Interviewer: The target is a DUF5753 domain-containing protein from Nocardiopsis aegyptia, possibly just one domain of it: MEFASQTVPGLLQTEDYARDLLRSYYPPMTDEEVERQVQGRLRRQEILRSDTPPLLWFVLDEAVLRRPVGDDSVFRAQLERLVVAGRDRRIKIQVMPFERRAHAGLSGMMVILQLPEERAVYAEAPGTAHITTIEQEVAERMLSFNAICEKALSVEESLQMIASMLGEP

The starting design is a 78-residue minibinder: RNLYYFSLSDLAYDAIVLIATGKIKSAAEVIEFFEPFFRAIEAEAARNGDAAPVRVKPTPKSVTLTIGDRFDDDDDDD

Modelled complex:
């Protein structure tokens, strides 16, 4: 389970999107460092095509879909990738539309990791990164994710929104 | 595999891969996976000397990385 507030999740990035995103960061990396990081992200995506792919659930802020990375063709290809990924039965993609932004300032990146009998939460905030298995913290994050999902567009509505941004119909 | 400003989210994706392949099976193993990377970032910042301080606060059930003198609210006063 993941809420993304700024960029497309790394597991769903195209090669060109990841490259252009990594090149935008400061301090600048060399071209060789950028390529190593790009290949790392693509390698992790191999899990999606494995014999036992994980079940994934992403909620993306609408801003993720409207903030260009790279040129128009790179960004459009990234949006097409999201539509294709969302048609996979093992991947849920929802969009949090701007109209429902009541929590946008609080949402930072959050990833909920499901283990056989437990959960862990990875969260980022300004100047901090936190990984926790403390039951009360995990329970609070689960409630927050559920509230986010209830305010987000349905999976079907979300894919329709992304497709419409590609200029179809 | 080097730790970089964006490797923290990449660590979460690495953890997803390790969980999906059965190499991480418990919450304790998740913490053990993250902590060395956070400490490596702390050590890198210490060698650079002029950057904002990076601090790692591990417990058995969580690890927090904090950058700079943003607050004194990180808890290191046991």
């Amino acid at each position: 389970m993941e809420f993304a507030s700024q960029t497309v999740p790394g597991l769903l990035q195209t090669e060109d999107y990841a490259r252009d995103l990594l090149r935008s960061y400061y301090p600048p990396m060399t071209d060789e460092e950028v390529e190593r990081q790009v290949q790392g992200r693509l390698r992790r995506q191999e899990i999606l095509r494995s014999d036992t792919p994980p079940l994934l659930w992403f909620v993306l802020d609408e801003a993720v879909l409207r903030r260009p990375v790279g040129d128009d063709s790179v960004f459009r290809a990234q949006l097409e990738r999201l539509v294709v990924a969302g048609r996979d039965r093992r991947i849920k993609i929802q969009v949090m539309p701007f109209e429902r932004r009541a929590h946008a300032g609080l949402s930072g990146m959050m990833v909920i990791l499901q283990l056989p009998e437990e959960r862990a939460v990875y969260a980022e905030a300004p100047g901090t990164a936190h990984i926790t298995t403390i039951e009360q913290e995990v329970a609070e994050r689960m409630l927050s994710f559920n509230a986010i999902c209830e305010k987000a567009l349905s999976v079907e509505e979300s894919l329709q929104m992304i497709a419409s941004m590609l200029g179809e119909p | 595999r080097n730790l970089y400003y964006f490797s923290l989210s990449d660590l979460a994706y690495d953890a997803i891969v390790l969980i999906a392949t059965g190499k991480i099976k418990s919450a304790a193993e998740v913490i053990e996976f993250f902590e060395p990377f956070f400490r490596a970032i702390e050590a890198e910042a210490a060698r650079n000397g002029d950057a904002a301080p990076v601090r790692v606060k591990p417990t058995p059930k969580s690890v927090t990385l904090t950058i700079g003198d943003r607050f004194d609210d990180d808890d290191d006063d046991d």

How does it sit?

Designer: All structures and binding outcomes here are computed, not measured. The binder's first helix lies against target Leu11, Ile47, Val111 and Leu113, with its Asp10 and Asp14 forming salt bridges to target arginines. Its second helix covers target Tyr122 and Ile131, and its second strand pairs with the target's backbone from Gly127 to Thr133.

Interviewer: The first round is Phe6→Met/Pro58→Ala. Binder Phe6, in a loop, rests on target Leu22 and Tyr25, while Pro58, in the first strand, has no steady contact. Would you keep this variant or drop it?

Designer: Keep it; predicted binding improves, and it becomes the running best. Met6 touches only Tyr25, Ala58 makes no lasting contact, and binder Ile16 gains target Leu11. Removing proline might help the strand, but neither substitution can be credited alone.

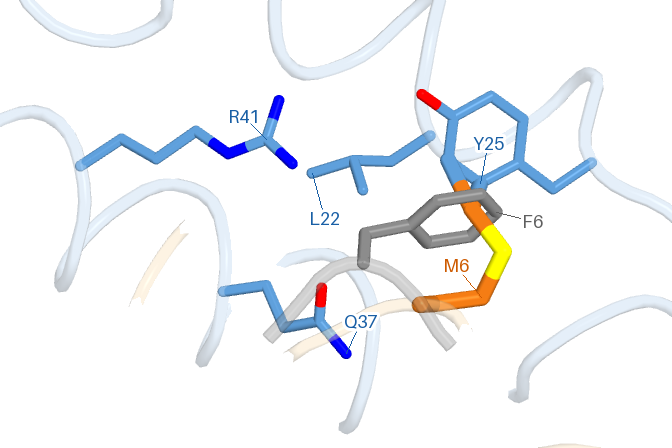
Phe6→Met near target Leu22, Tyr25, Gln37 and Arg41, with the old side chain gray, the new one orange and target residues blue. In every panel, a dashed line is a polar contact in that particular model; the discussion ignores those that don't recur across predictions.

Interviewer: Next is Val17→Trp/Lys61→Gln. Val17, on the first helix, packs against target Arg44 and Ile47. Lys61, in a loop, hydrogen-bonds to target Thr133 through its backbone and touches Ile134. Will the pair let the binder engage more strongly?

Designer: No, less strongly, the prediction says. Gln61 keeps the same contacts, but Trp17 trades Arg44 for target Glu46, and binder Ile16 loses target Leu11. The bulky ring is the likelier culprit, though it isn't tested alone.

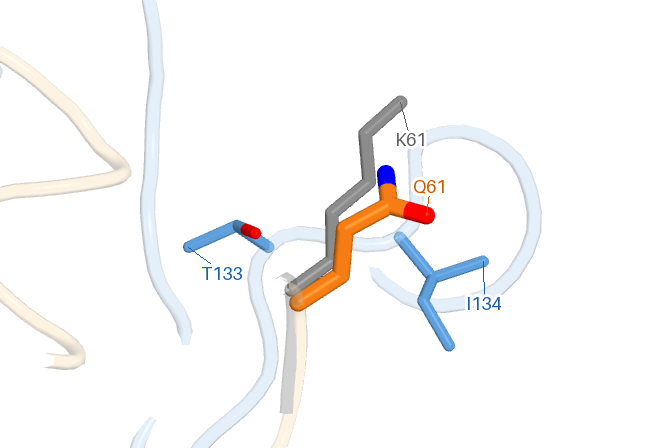
Lys61→Gln beside target Thr133 and Ile134.

Interviewer: Tyr13, on the first helix, hydrogen-bonds to target Glu2 and the Gly10 backbone, and packs against both and Leu11. Does Tyr13→Asp outperform the running best?

Designer: Yes, it is predicted to, and it takes over. Asp13 keeps Leu11 but gives up the hydrogen bonds and puts a negative charge near Glu2. Binder Leu8 gains target Tyr122. A smaller side chain may let the helix settle, but the contacts don't really explain the gain.

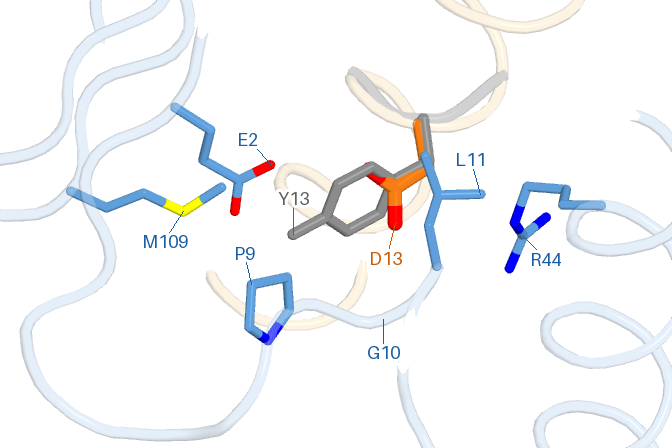
Tyr13→Asp among target Glu2, Gly10, Leu11 and Arg44.

Interviewer: Ile24, in a binder loop, only grazes target Leu115. Would you keep Ile24→Val or drop it?

Designer: Drop it; computed binding suffers. Valine grazes Leu115 too, so the interface offers no explanation. Perhaps the lost carbon matters to the binder's own packing.

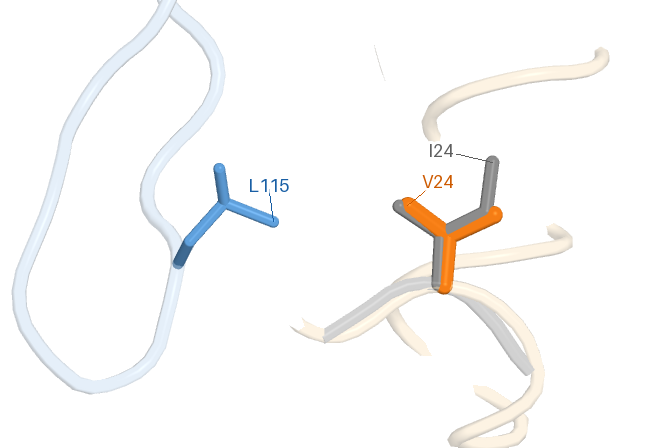
Ile24→Val next to target Leu115.

Interviewer: Binder Tyr5, in a loop, packs on target Glu124 and Thr128 and hydrogen-bonds to the backbone of Ala125, Gly127 and Thr128. Will Tyr5→Gly strengthen engagement?

Designer: No, it is modelled as about equally strong, so the running best stays. Gly5 makes a backbone hydrogen bond to target Gln37, and binder Asn2 reaches target Tyr25, while binder Met6 loses its contacts. The loop seems able to rearrange at little cost.

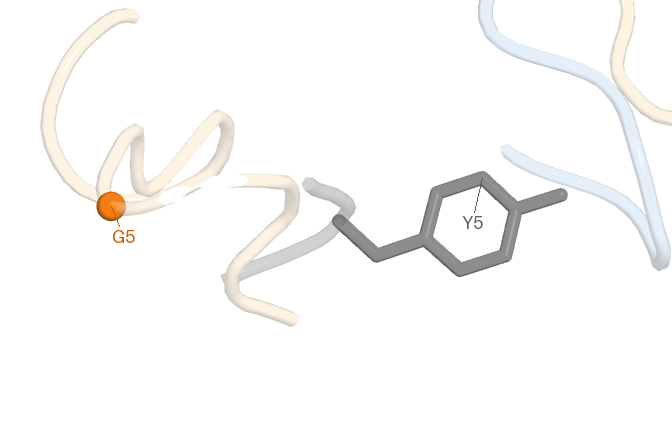
Tyr5→Gly, with the old binder laid onto the new pose and no target residue near enough to draw.

Interviewer: Now Ala12→Pro/Ile16→Arg, both on the first helix. Ala12 touches target Tyr122, and Ile16 touches target Leu11 and Leu113. Does this variant beat the running best?

Designer: Yes, it outperforms it in the prediction and is carried forward. Pro12 packs on Val111 as well as Tyr122. Arg16 leaves Leu113, keeps Leu11 and forms a salt bridge with target Glu2, although binder Met6, Leu8 and Ser9 lose some packing. Arginine plausibly eases the repulsion between Glu2 and binder Asp13, while proline adds nonpolar contact. Their shares can't be separated.

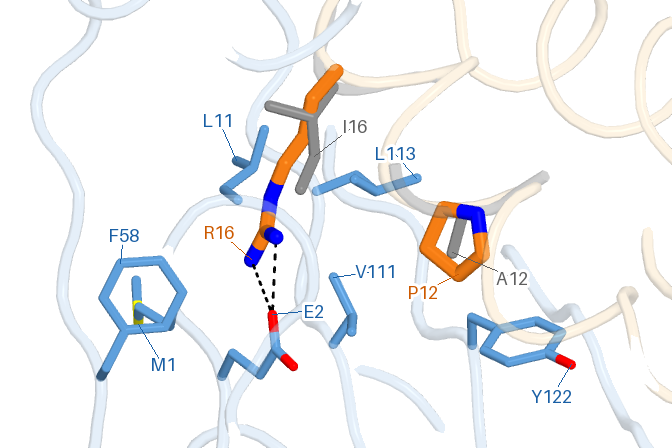
Ala12→Pro/Ile16→Arg with target Glu2, Leu11, Val111, Leu113 and Tyr122.

Interviewer: Asn2→Pro/Lys25→Arg changes two binder loops. Asn2 has no stable contact, and Lys25 brushes target Leu115 and Pro116. Keep or drop?

Designer: Either way; predicted binding doesn't shift, and the running best stands. Pro2 finds no steady partner and Arg25 brushes the same residues, so both seem peripheral.

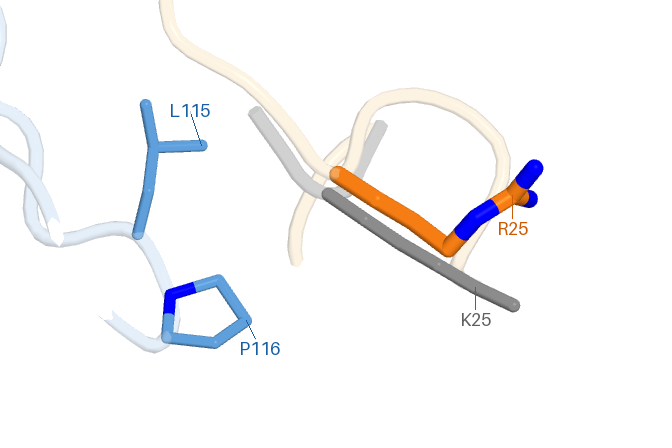
Lys25→Arg near target Leu115 and Pro116.

Interviewer: Will Lys25→Arg by itself, at that same light contact, make the binder hold more tightly?

Designer: No, about as tightly, by the prediction. Arginine again only skims Leu115 and Pro116, neither of which offers a charge to pair with. It isn't carried forward.

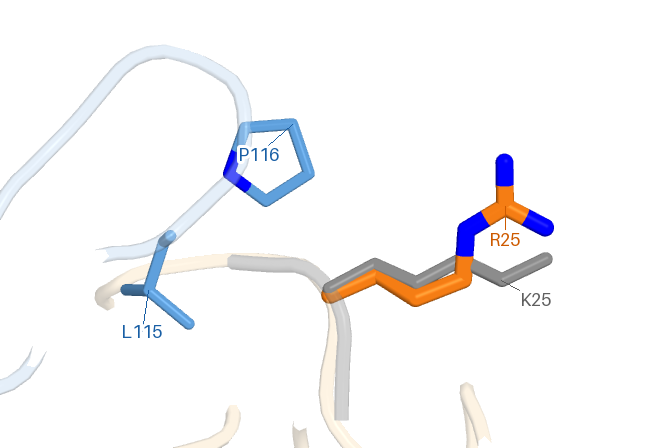
Lys25→Arg alone, beside target Leu115 and Pro116.

Interviewer: Ala27, on the second helix, packs on target Glu118 and Thr133, with a backbone hydrogen bond to Glu118. Does Ala27→Lys outperform the running best?

Designer: No, they are predicted to perform alike, so alanine stays. Lys27 keeps those contacts and adds a salt bridge to Glu118, and binder Ala15 and Phe34 reach target Leu113. Water probably competes for that charge pair, leaving little net benefit.

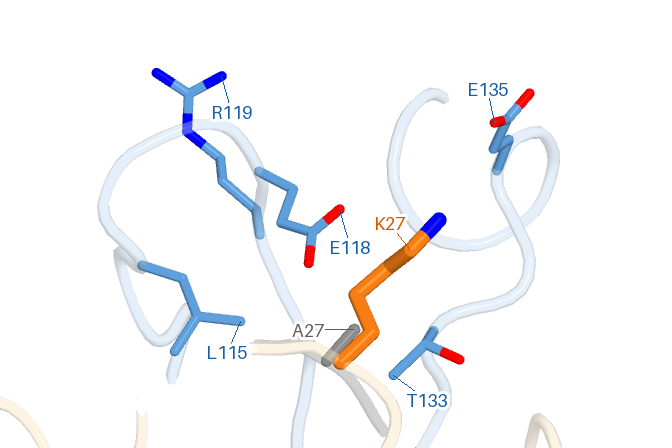
Ala27→Lys with target Leu115, Glu118, Thr133 and Glu135.

Interviewer: Lys61→Glu reverses the charge where the binder meets target Thr133 and Ile134. Would you keep it?

Designer: It makes no difference to computed binding, so the running best is unchanged. Glu61 retains the Thr133 hydrogen bonds and the Ile134 contact. Those bonds use the binder's backbone, which is presumably why charge hardly matters.

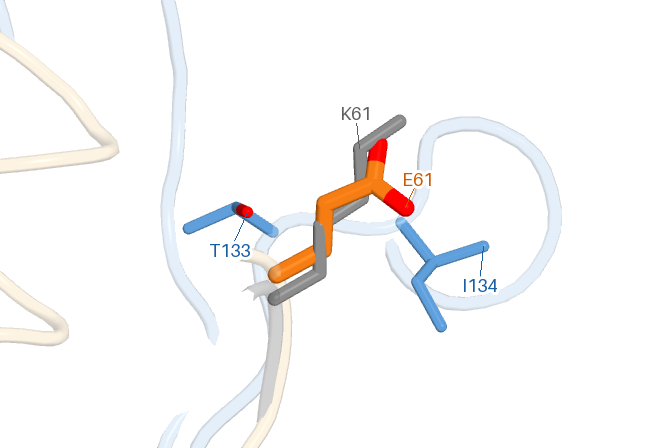
Lys61→Glu beside target Thr133 and Ile134.

Interviewer: Ser9, on the first helix, lies just within reach of target Arg41 and Glu124. Will Ser9→Gln give stronger engagement?

Designer: No, the expected strength is about the same, and serine stays. The longer Gln9 hydrogen-bonds to target Tyr25 and Arg41 and packs on Tyr25. Fixing a flexible polar side chain in place may cost what those bonds return.

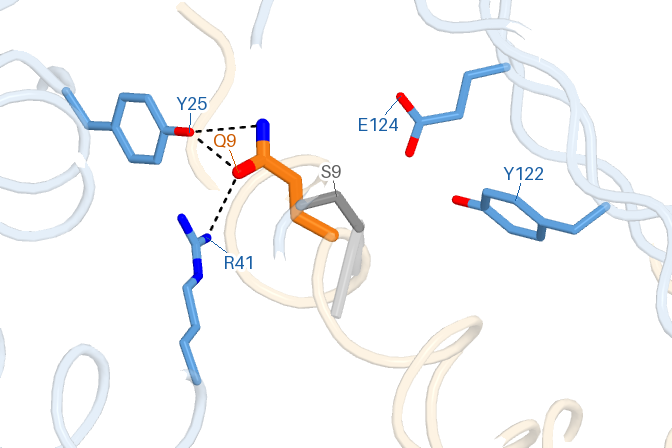
Ser9→Gln among target Tyr25, Arg41, Tyr122 and Glu124.

Interviewer: Lys61→Asn puts a short, neutral residue by target Thr133 and Ile134. Does it outdo the running best?

Designer: No, the two are modelled as alike, and lysine stays. Asn61 preserves the same contacts, as glutamine and glutamate do, again suggesting that the backbone does the work.

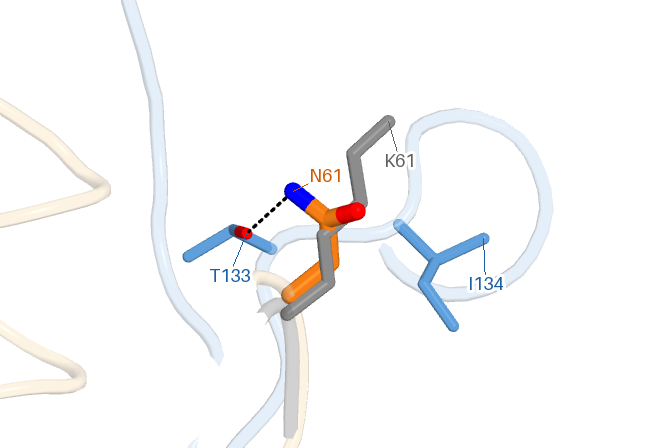
Lys61→Asn beside target Thr133 and Ile134.

Interviewer: Val63, in the second strand, pairs backbone to backbone with target Ile131 and packs on it. Keep Val63→Glu or drop it?

Designer: Drop it; predicted binding weakens. Glu63 has no steady contact, and binder Lys61 loses its bonds to target Thr133. Binder Pro53 and Arg55 instead pair with target Ala129, and binder Val56 covers Ile131. A charge is probably unwelcome against that nonpolar side chain, so another stretch of the binder moves in.

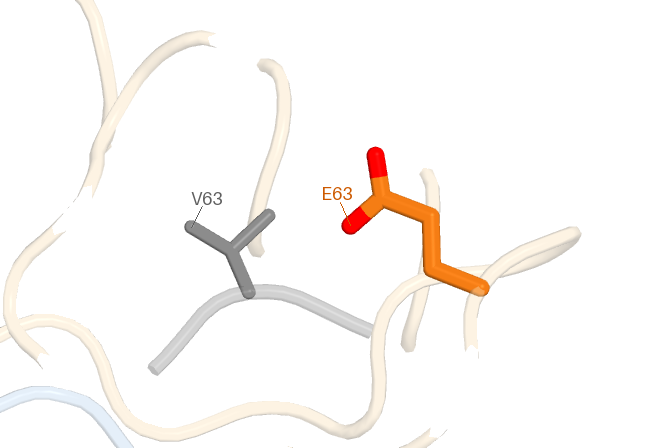
Val63→Glu, with the old binder laid onto the new pose and no target residue near enough to draw.

Interviewer: In Ser9→Thr/Pro12→Lys, Ser9 starts out grazing target Arg41 and Glu124, and Pro12 sits on target Val111 and Tyr122. Will the binder engage more strongly?

Designer: No, less strongly in the prediction. Thr9 only skims target Tyr122 and Glu124. Lys12 keeps proline's partners and adds a salt bridge to target Glu2, but binder Phe38 loses target Ile131. A long, charged residue may fit this nonpolar patch poorly, though threonine could share the blame.

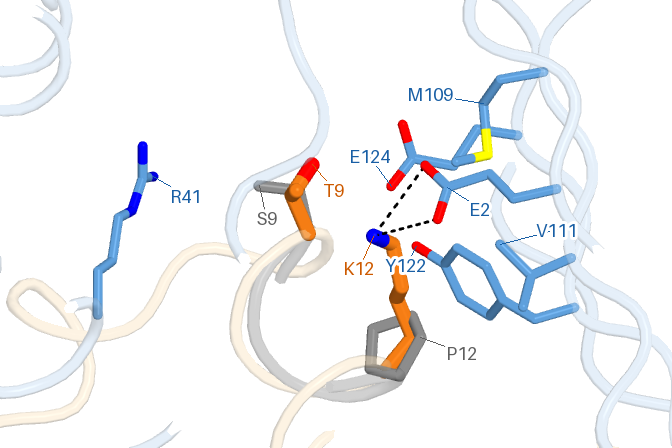
Ser9→Thr/Pro12→Lys with target Glu2, Arg41, Val111, Tyr122 and Glu124.

Interviewer: Consider Asp13→His/Ile31→Ser. Asp13 touches target Leu11 near Glu2, and Ile31, on the second helix, packs on target Ile131 and Thr133. Does this outperform the running best?

Designer: No, it is predicted to underperform by a wide margin. His13 makes only glancing contacts, and Ser31 has no steady one. Binder Arg16 stops packing on Glu2, and binder Phe38 leaves Ile131. Uncovering Ile131 is a plausible cause, but both helices lose contacts and neither substitution is isolated.

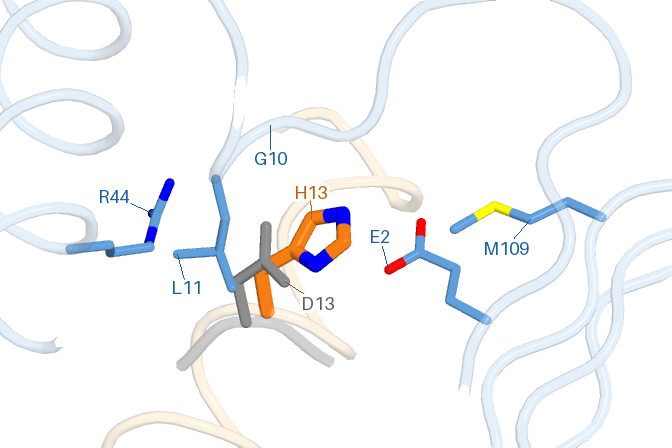
Asp13→His among target Glu2, Gly10, Leu11 and Arg44.

Interviewer: Val63→Thr keeps the branched shape of the residue paired with target Ile131 and adds a hydroxyl. Keep or drop?

Designer: Drop it; computed binding suffers. Thr63 leaves Ile131 and takes over the bonds to target Thr133 from binder Lys61, while binder Lys57 reaches target Ile134 and Glu137. The strand appears to slip along its partner. Together with the glutamate result, this suggests that a nonpolar side chain here holds the pairing in register.

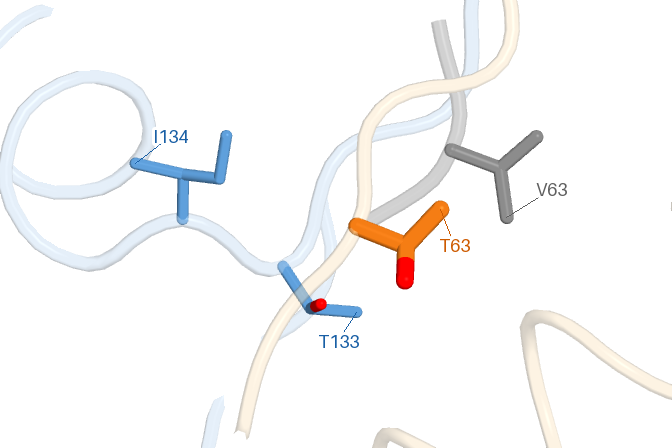
Val63→Thr near target Thr133 and Ile134, with the old binder laid onto the new pose.

Interviewer: Which design comes out best overall?

Designer: The one carrying Phe6→Met/Ala12→Pro/Tyr13→Asp/Ile16→Arg/Pro58→Ala. It is predicted to bind far better than the start, with a confidently modelled interface. Its sequence is: RNLYYMSLSDLPDDARVLIATGKIKSAAEVIEFFEPFFRAIEAEAARNGDAAPVRVKATPKSVTLTIGDRFDDDDDDD

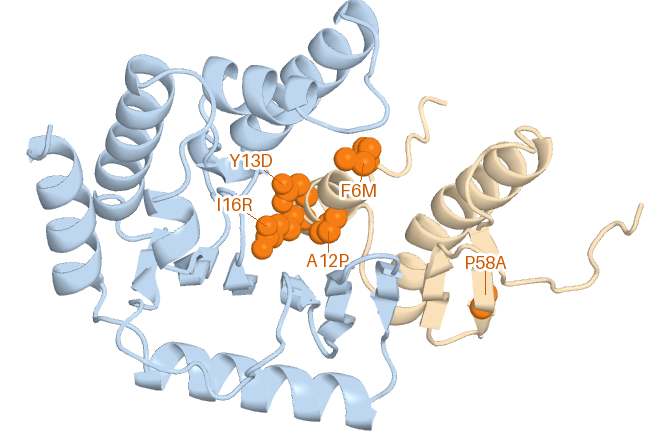
The whole final complex, with the target pale blue, the binder pale orange and side chains that differ from the start as orange spheres.

Interviewer: What does this target want from a binder?

Designer: The predictions favor a strand paired with target Gly127 to Thr133 through the backbones of binder residues 61, 63, 65 and 67, and nonpolar cover over target Ile131 from binder Val30, Ile31, Phe34, Phe38 and Val63.

On the first helix, they favor compact Pro12 against target Val111 and Tyr122, together with Arg16 reaching target Glu2, and aspartate over tyrosine at 13. Binder Asp10 and Asp14 pair with target arginines, Arg41 and Arg44, at both start and finish, though neither is varied.

Binder positions 5, 25, 27 and 61 tolerate the substitutions tried, and extra polar bonds from 9 or 27 bring no predicted gain. The predictions argue against a polar or charged residue at 63 and against shortening Ile24. Less certainly, since each comes paired with another substitution, they disfavor tryptophan at 17, lysine at 12, histidine at 13 and serine at 31.